Designing a minibinder against the reductase component of an actinomycete monooxygenase

The site considered here asks a binder to bury nonpolar surface while satisfying the polar groups around it. Phenylalanine, leucine and alanine side chains lie among serines, basic residues and exposed backbone, and covering a polar group without offering it a partner costs energy. The target is the reductase component of 3-hydroxy-9,10-secoandrosta-1,3,5(10)-triene-9,17-dione monooxygenase from Actinomycetes, or possibly one domain of it.

Target sequence: MKESSDEAAQLDKASVDGDTFRSVLGNFASGVVLVTAMLDGEPVGLTAQSFMSLSLDPPLVMFCPAKSSKSWPKIRRAKHFAANILSEGQQHLSSQFARSGGDKFAGVSWEPGPSGAPLVEGVLAHIDCMIDAVHDGGDHDIVVGRVLHLDAETDKKPLVFFRSTFSNLAVQ

Starting sequence of the 83-residue binder: RRRRRRASSRDRRRAQRRFRSLRRRILRAYEAGNKRLLERLMEELEELIDEYYTDEMFDFYLRMQSRYGGGSKNSLFSDFDYF

Structure prediction before any mutation:
């Protein structure tokens, strides 16, 4: 009896290989966002796949930055951010904002949004937020954003991420 | 002052040839289980992408990172959280 209880406890502590984790979870296709903020006059940002809607009332979204991210602490201190949903043709911005250093905004046209966060030109949608809560998510944080303003371009198509590859929608 | 100089057509061809060579070598190192060589080649690919970006190079980089379980904290591309 207690030997099987020990085995159940051991199974509950079992880990999944990270490569397998990504390979399986990558089957959940997503858009791609640039999460941007303004900190003391410095535009900052990162690329995120783990962005989603959370609530209609209050209007909430979320994204999950790694605790090891160098940009996330700056975005957290800025207290406001924008989610820039990338459009087809903007794959290069994913790479540019994925960099751990350098000038991520080099060559990028943007305007400050209502909260001051950069709104990147040409994206499919902007979602301007304040940070409402931050929760522990293991090696990531769970960031809840309260939506202050949002807008979209109905004639643009999304940049899609699927199985660690960027794609476009096959739309007729 | 930003400095993202657009590469000449000669630079583009040279970068593409280097990419094709890296791609083959990375795939062979991966299939052979040669982790040390694979890590070194993936670092070369990071440098190539930083020097001359193409969508194809970054797509391949992300696929290999997913398979081989990279994610070194020294990676040039540590600000992209993906599955």
């Amino acid at each position: 009896m207690k030997e099987s209880s020990d085995e159940a406890a051991q199974l509950d502590k079992a880990s999944v290989d990270g490569d397998t984790f990504r390979s399986v979870l990558g089957n959940f296709a997503s858009g791609v966002v640039l999460v941007t903020a303004m900190l003391d006059g410095e535009p900052v940002g990162l690329t995120a796949q783990s962005f989603m809607s959370l609530s209609l009332d209050p209007p909430l979204v979320m994204f999950c930055p790694a605790k090891s991210s160098k940009s996330w602490p700056k975005i957290r201190r800025a207290k406001h951010f924008a989610a820039n949903i990338l459009s087809e043709g903007q794959q290069h911005l994913s790479s540019q904002f994925a960099r751990s250093g350098g000038d991520k905004f080099a060559g990028v046209s943007w305007e400050p949004g209502p909260s001051g966060a950069p709104l990147v030109e040409g994206v499919l949608a902007h979602i301007d937020c304040m940070i409402d809560a931050v929760h522990d998510g293991g090696d990531h944080d769970i960031v809840v954003g309260r939506v202050l303003h949002l807008d979209a371009e109905t004639d643009k198509k999304p940049l899609v991420f699927f199985r660690s590859t960027f794609s476009n929608l096959a739309v007729q | 002052r930003r400095r993202r100089r657009r590469a000449s057509s000669r630079d583009r061809r040279r970068a593409q040839r280097r990419f094709r060579s890296l791609r083959r070598r990375i795939l062979r190192a991966y299939e052979a289980g040669n982790k040390r060589l694979l890590e070194r080649l993936m670092e070369e690919l990071e440098e190539l992408i930083d020097e001359y970006y193409t969508d194809e190079m970054f797509d391949f980089y992300l696929r290999m990172q997913s398979r081989y379980g990279g994610g070194s904290k020294n990676s040039l591309f540590s600000d992209f959280d993906y599955f």

All structures and binding changes described here are computed from predicted interfaces, and none is measured.

The starting binder meets the target mainly through its third helix and the loop that follows as a C-terminal tail. The helix lies against the target's Gln91, Ser94, Ser95, Phe161 and Phe166, while the tail pairs its backbone with the target's Thr47, Gln49, Ala98 and Ser100. Each round makes one or more swaps in the reference, the best design up to that point. Swaps always refer to the binder.

Round 1. L27E, R63Q and L76R are made together. The binder's Leu27, in the first helix, has no lasting target contact; Arg63, in the third, grazes target residues 163 to 165; and Leu76, in the tail, shares a backbone hydrogen bond with the target's Ser100. The combination ranks better and becomes the reference. Glu27 stays off the interface and Arg76 keeps the backbone bond, while Gln63 now bonds to the target's Thr165 and the binder's Ser78 gains bonds to Ser100. These added polar pairings may account for the gain, though no single swap can be credited.

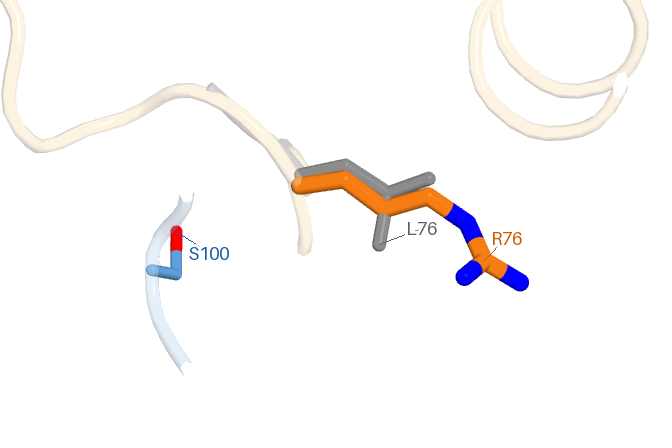
L76R beside the target's Ser100, with the old side chain in gray, the new one in orange and the target in blue. Each close-up shows one of several predicted models, with close polar atoms joined by dashes; some don't hold up in repeat predictions, and the text doesn't count them.

Round 2. D59Y replaces a third-helix aspartate that hydrogen-bonds to the target's Gln91 and to the backbone of Phe166. The swap is expected to hurt and is dropped. Tyr59 rests against Phe166 but makes neither bond, which suggests that aromatic contact is a poor exchange for a short side chain reaching both polar partners.

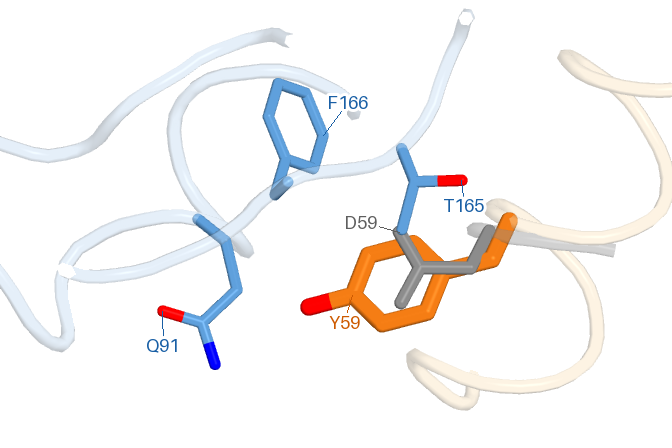
D59Y with the target's Gln91, Thr165 and Phe166.

Round 3. F80L shrinks a tail residue that lies against the target's Thr47, Ala98, Phe161 and Phe166. The change is predicted to be harmless, but without a gain the reference keeps phenylalanine. Leu80 holds on to Thr47 and Ala98 and loses both aromatic partners. A smaller hydrophobic group apparently suffices, although the contacts do not explain why the loss costs so little.

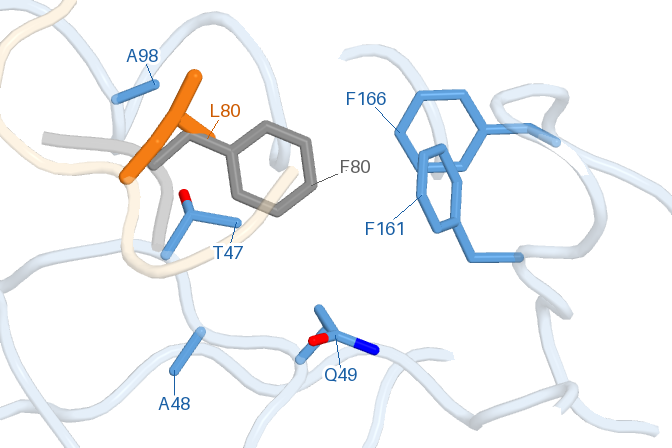
F80L among the target's Thr47, Ala48, Gln49, Ala98, Phe161 and Phe166.

Round 4. R1K exchanges the N-terminal arginine, which has no persistent contact with the target, for another basic residue. The ranking is essentially unchanged, and Arg1 stays. Lys1 finds no partner either, so the target probably has little means of telling the two apart.

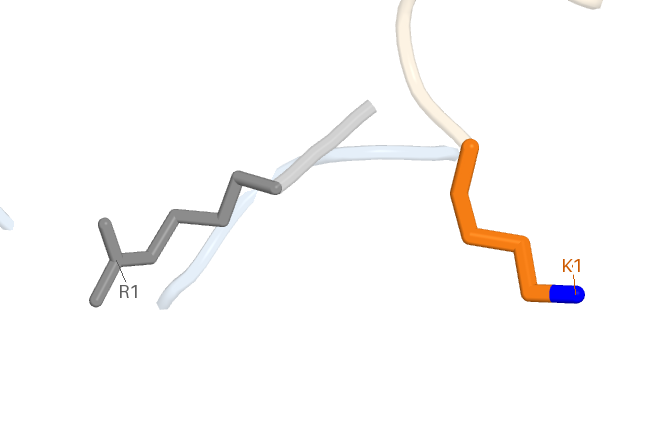
R1K, with the old binder superimposed on the new pose and no target residue near enough to draw.

Round 5. R2Y alters the next residue, which likewise has no stable hold on the target. This is predicted to make no real difference and is not retained. Tyr2 does reach the target, bonding to His92 and touching both it and Gly107. The cost of ordering a flexible terminus may offset those contacts.

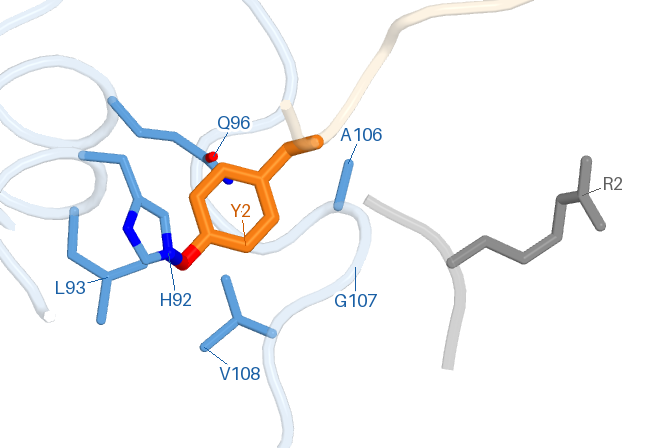
R2Y near the target's His92, Ala106 and Gly107, with the old binder superimposed on the new pose.

Round 6. R1Y, Y68D and F77V are combined. Arg1 is free of the target, Tyr68 in the third helix brushes the target's Asp19, and Phe77 in the tail covers its Ala98 and Arg99. The variant ranks worse and is set aside. Tyr1 remains unengaged, Asp68 sits marginally against Asp19, and Val77 keeps the same partners, but the binder's Ser75 and Ser78 lose backbone bonds to the target's Ser100. A loosened tail or repulsion between the aspartates could each contribute.

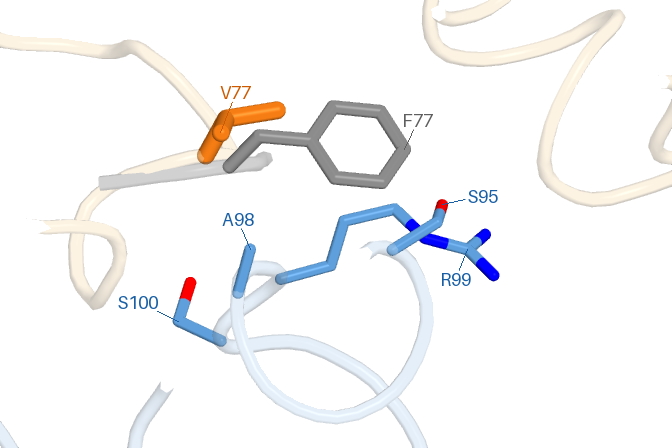
F77V beside the target's Ser95, Ala98, Arg99 and Ser100.

Round 7. D79F and F83S both change the tail. Asp79 forms a salt bridge with the target's Lys104, hydrogen-bonds to Ser69 and Ser71, touches Leu46, and pairs its backbone with Thr47 and Ala98. Phe83 lies against the target's Phe21 and His140, with a backbone bond to Gln49. The pair is expected to hurt greatly and is discarded. No reliable bound arrangement emerges, so new contacts cannot be read. Phenylalanine cannot replace a carboxylate among hydroxyls and a lysine, but removing the terminal ring may matter too.

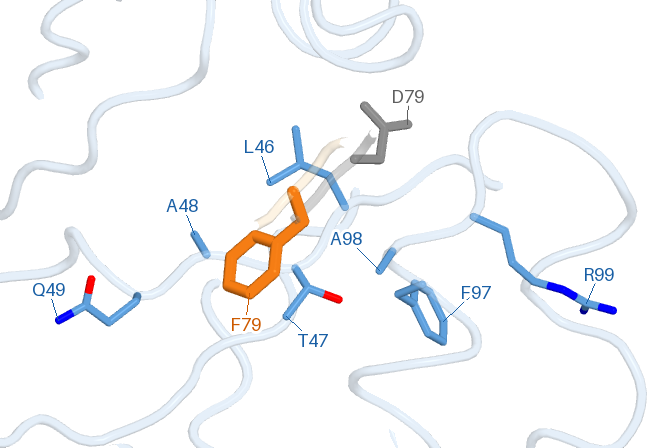
D79F near the target's Leu46, Thr47, Phe97 and Ala98, with the variant superimposed on the earlier pose.

Round 8. Y53N, F77T and Y82I each remove an aromatic ring from a loop. Tyr53, just before the third helix, contacts the target's His92 and Ser95; Phe77 covers Ala98 and Arg99; and Tyr82 meets Phe161. The result ranks far worse, leaving the reference in place. The binder's position becomes uncertain, perhaps because several separate patches lose their cover at once.

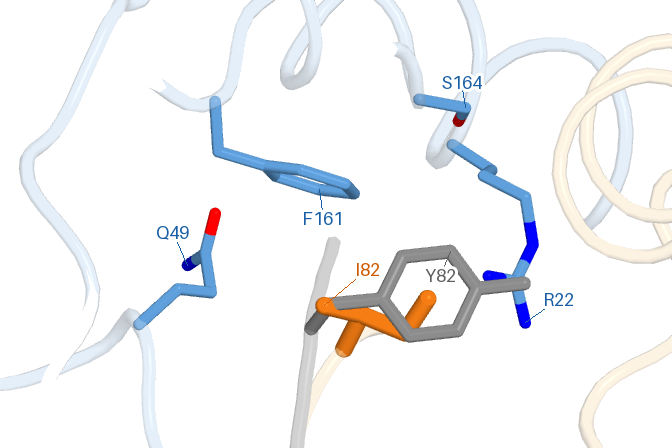
Y82I with the target's Arg22, Gln49, Phe161 and Ser164.

Round 9. F58W enlarges a third-helix ring that sits against the target's Ser95 and Phe166. It is expected to help greatly, and the variant becomes the reference. Trp58 keeps both partners, extends to Ser94 and Ala98, and hydrogen-bonds to Ser94. The indole seems well matched to this mixed surface, offering a broad nonpolar face together with an NH donor.

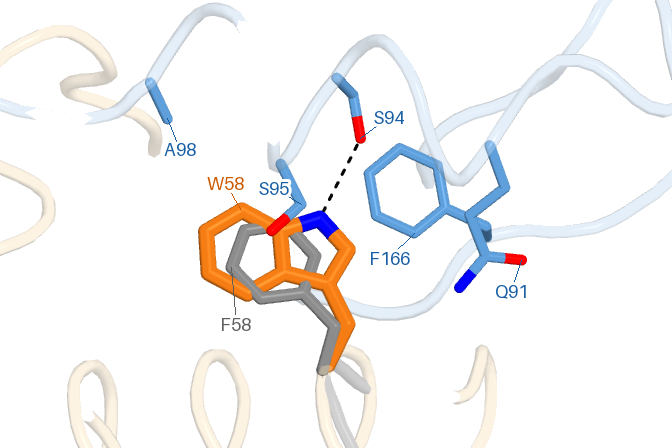
F58W among the target's Gln91, Ser94, Ser95, Ala98 and Phe166.

Round 10. S66K and F80K introduce lysines. Ser66, in the third helix, bonds to the target's Ser164, and Phe80 now contacts Thr47, Ala48, Gln49, Ala98 and Phe161. Together the swaps are predicted to be very harmful, and neither is kept. Lys66 touches the target's Ser23 and Ser164 without the hydrogen bond, while Lys80 retains only Thr47 and Ala98. Leucine was tolerated with those same partners, so burying a charge is a likelier fault at position 80 than reduced contact, though the lost bond at 66 may share the blame.

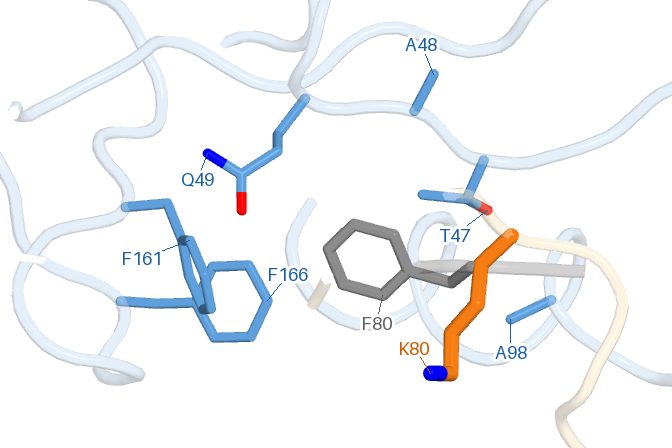
F80K among the target's Thr47, Ala48, Gln49, Ala98, Phe161 and Phe166.

Round 11. Y53L, D79N and F80M alter the tyrosine on the target's His92 and Ser95, the aspartate held by Ser69, Ser71 and Lys104, and the phenylalanine between Thr47, Ala98 and Phe161. This design ranks far worse and is abandoned. It cannot be placed on the target with confidence. Asparagine preserves the shape of Asp79 but not its charge, so a lost salt bridge is a plausible cause, with the other swaps not excluded.

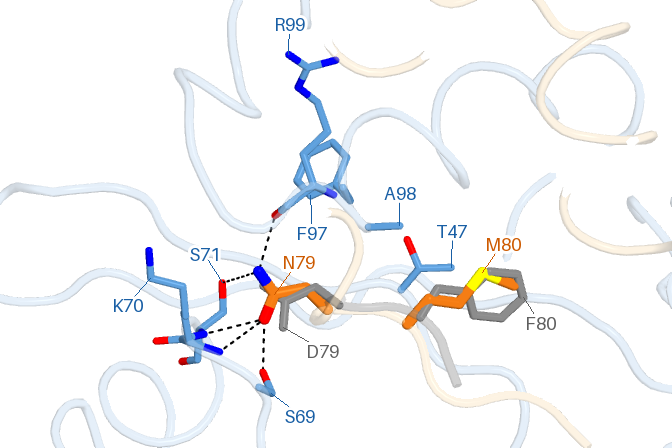
D79N and F80M near the target's Thr47, Ser69, Ser71 and Ala98.

Round 12. Y82P replaces a tail residue that touches the target's Gln49 and Phe161 and makes a backbone bond to Arg22. The prediction is neutral, and tyrosine remains in the reference. Pro82 keeps both packing partners, although the Arg22 bond disappears and the binder's Leu62 and Phe80 draw away from Phe161. A compact ring seems adequate here, which makes the loss of this tyrosine a less likely explanation for round 8.

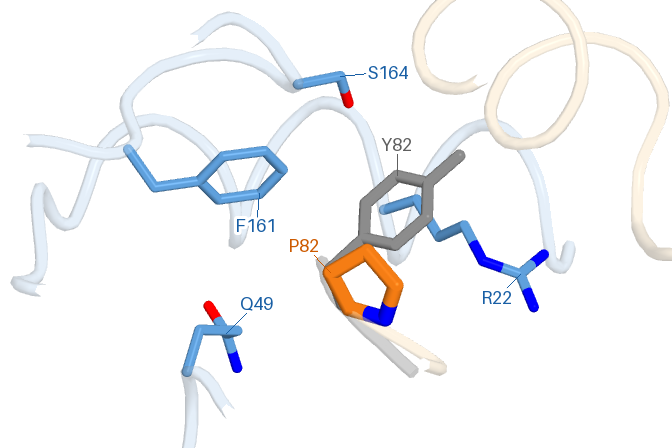
Y82P with the target's Arg22, Gln49, Phe161 and Ser164.

Round 13. W58Y changes the tryptophan that bonds to the target's Ser94 and also covers Ser95, Ala98 and Phe166. A large drop in rank follows, so Trp58 is retained. Tyr58 still touches both serines and Phe166, but misses Ala98 and the Ser94 bond, and the binder's Ser78 loses its bonds to Ser100. Like phenylalanine, tyrosine appears unable to span the patch that the indole fills.

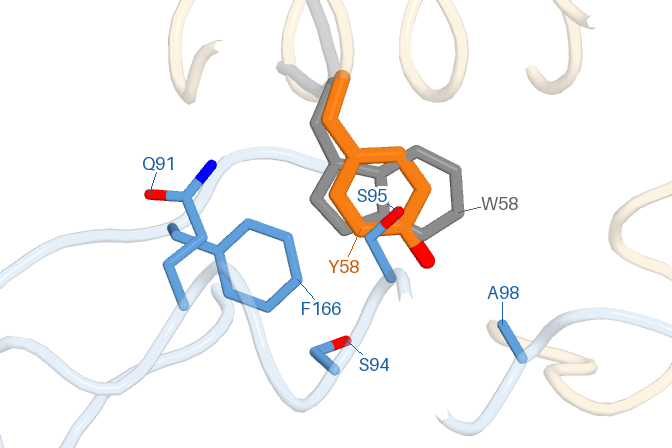
W58Y among the target's Gln91, Ser94, Ser95, Ala98 and Phe166.

Round 14. D50E lengthens a second-helix residue that forms a salt bridge with the target's Arg99, and D59N neutralizes the aspartate bonded to Gln91 and the Phe166 backbone. The pair is predicted to be helpful and is carried forward. Glu50 only skims Arg99, whereas Asn59 preserves both bonds and settles against Thr165 and Phe166. The binder's Trp58 also gains contact with Gln91, and Phe80 with Val32. A neutral amide may be easier to bury than a carboxylate, but neither swap is tested alone.

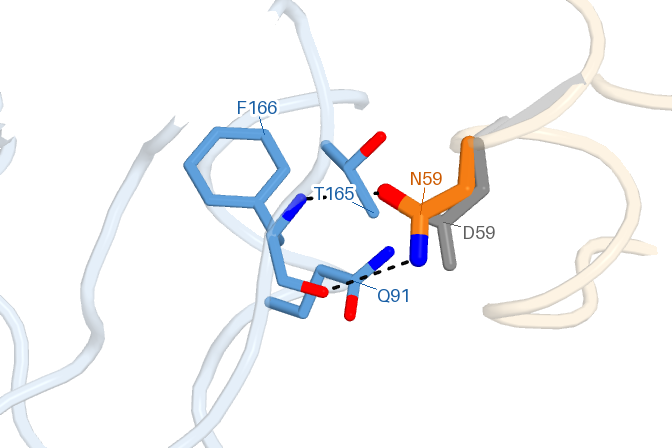
D59N with the target's Gln91, Thr165 and Phe166.

Round 15. Y53T, W58N and D79I act on the tyrosine over the target's His92 and Ser95, the tryptophan reaching from Gln91 to Phe166, and the aspartate paired with Lys104. They are expected to hurt severely, and the reference stands. The prediction gives no dependable placement for this variant. Removing large rings while putting a hydrocarbon into a polar pocket probably leaves too little to locate the binder.

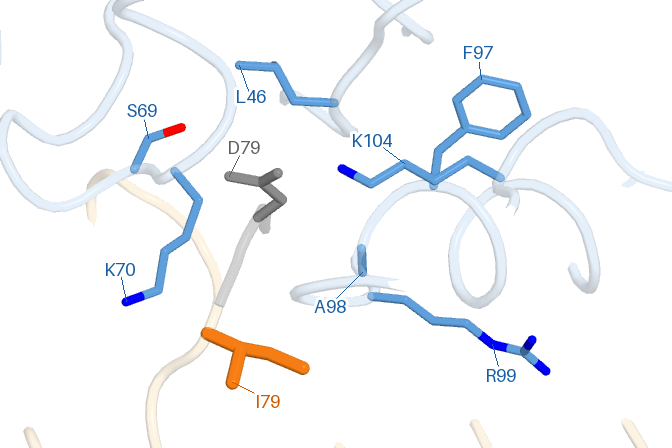
D79I near the target's Leu46, Ser69, Ala98 and Lys104, with the variant superimposed on the earlier pose.

Round 16. W58Y, N59I and D81Q are made together. Trp58 bonds to the target's Ser94 and reaches Ala98, Asn59 bonds to Gln91 and the Phe166 backbone, and Asp81 in the tail now touches Ala66, forms a salt bridge with Arg22 and bonds to His140. The variant ranks far worse and is not adopted. Ile59 keeps only its contact with Phe166, and Gln81 only that with Ala66. Tyr58 does bond to Ser94 this time, yet again misses Ala98, hinting that the bond cannot substitute for the indole's coverage. W58Y alone already carries a large predicted penalty, so the cost of the other swaps is unclear.

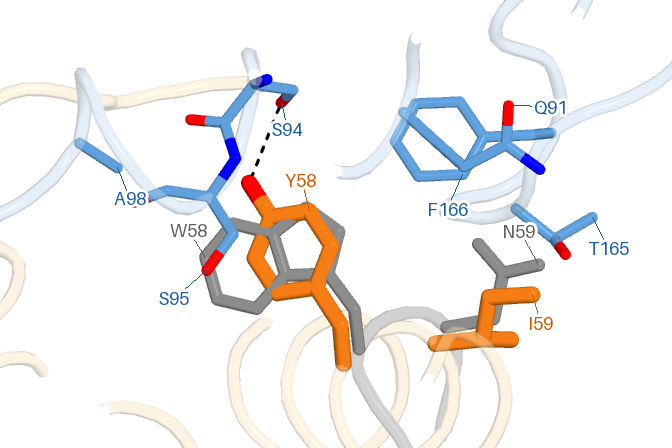
W58Y and N59I with the target's Gln91, Ser94, Ser95, Ala98, Thr165 and Phe166.

The best design overall is the reference from round 14, carrying L27E, D50E, F58W, D59N, R63Q and L76R. It ranks far better than the start, and its interface is predicted with confidence.

Final sequence: RRRRRRASSRDRRRAQRRFRSLRRRIERAYEAGNKRLLERLMEELEELIEEYYTDEMWNFYLQMQSRYGGGSKNSRFSDFDYF

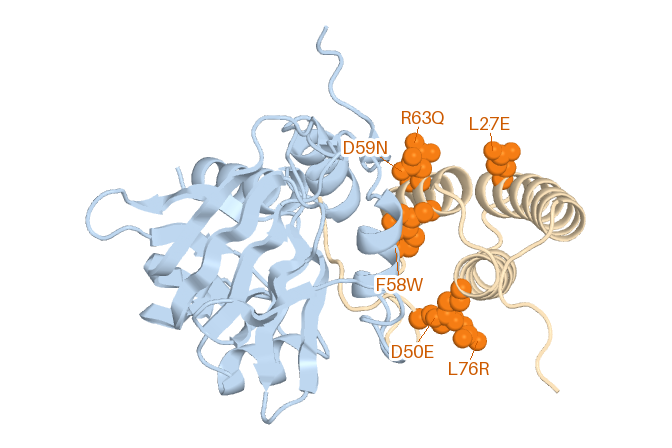
The final complex, with the target in pale blue, the binder in pale orange and the side chains that differ from the start as orange spheres.

The predictions favor a binder that holds this target with both helix and tail. The clearest preference is for tryptophan at binder position 58, spanning the target's Ser94, Ser95, Ala98 and Phe166, where phenylalanine and tyrosine rank far lower. Position 59 appears to need a short polar side chain that bonds to Gln91 and the Phe166 backbone, with asparagine in the best design. Gln63 and Ser66 supply further bonds to the target's Thr165 and Ser164.

In the tail, the predictions favor preserving the backbone bonds to the target's Thr47, Ala98 and Ser100, with aspartate at 79 facing Ser69, Ser71 and Lys104, and phenylalanine or leucine at 80. Every variant lacking Asp79 or Tyr53 loses its defined placement, although neither is changed alone. Keeping Phe77, Asp81 and Phe83 is prudent on similarly indirect evidence, whereas position 82 accepts proline and the N-terminal swaps bring no predicted gain. The changes to avoid are a smaller ring at 58, a charge at 80, and hydrophobic replacements for the polar residues at 59 and 79.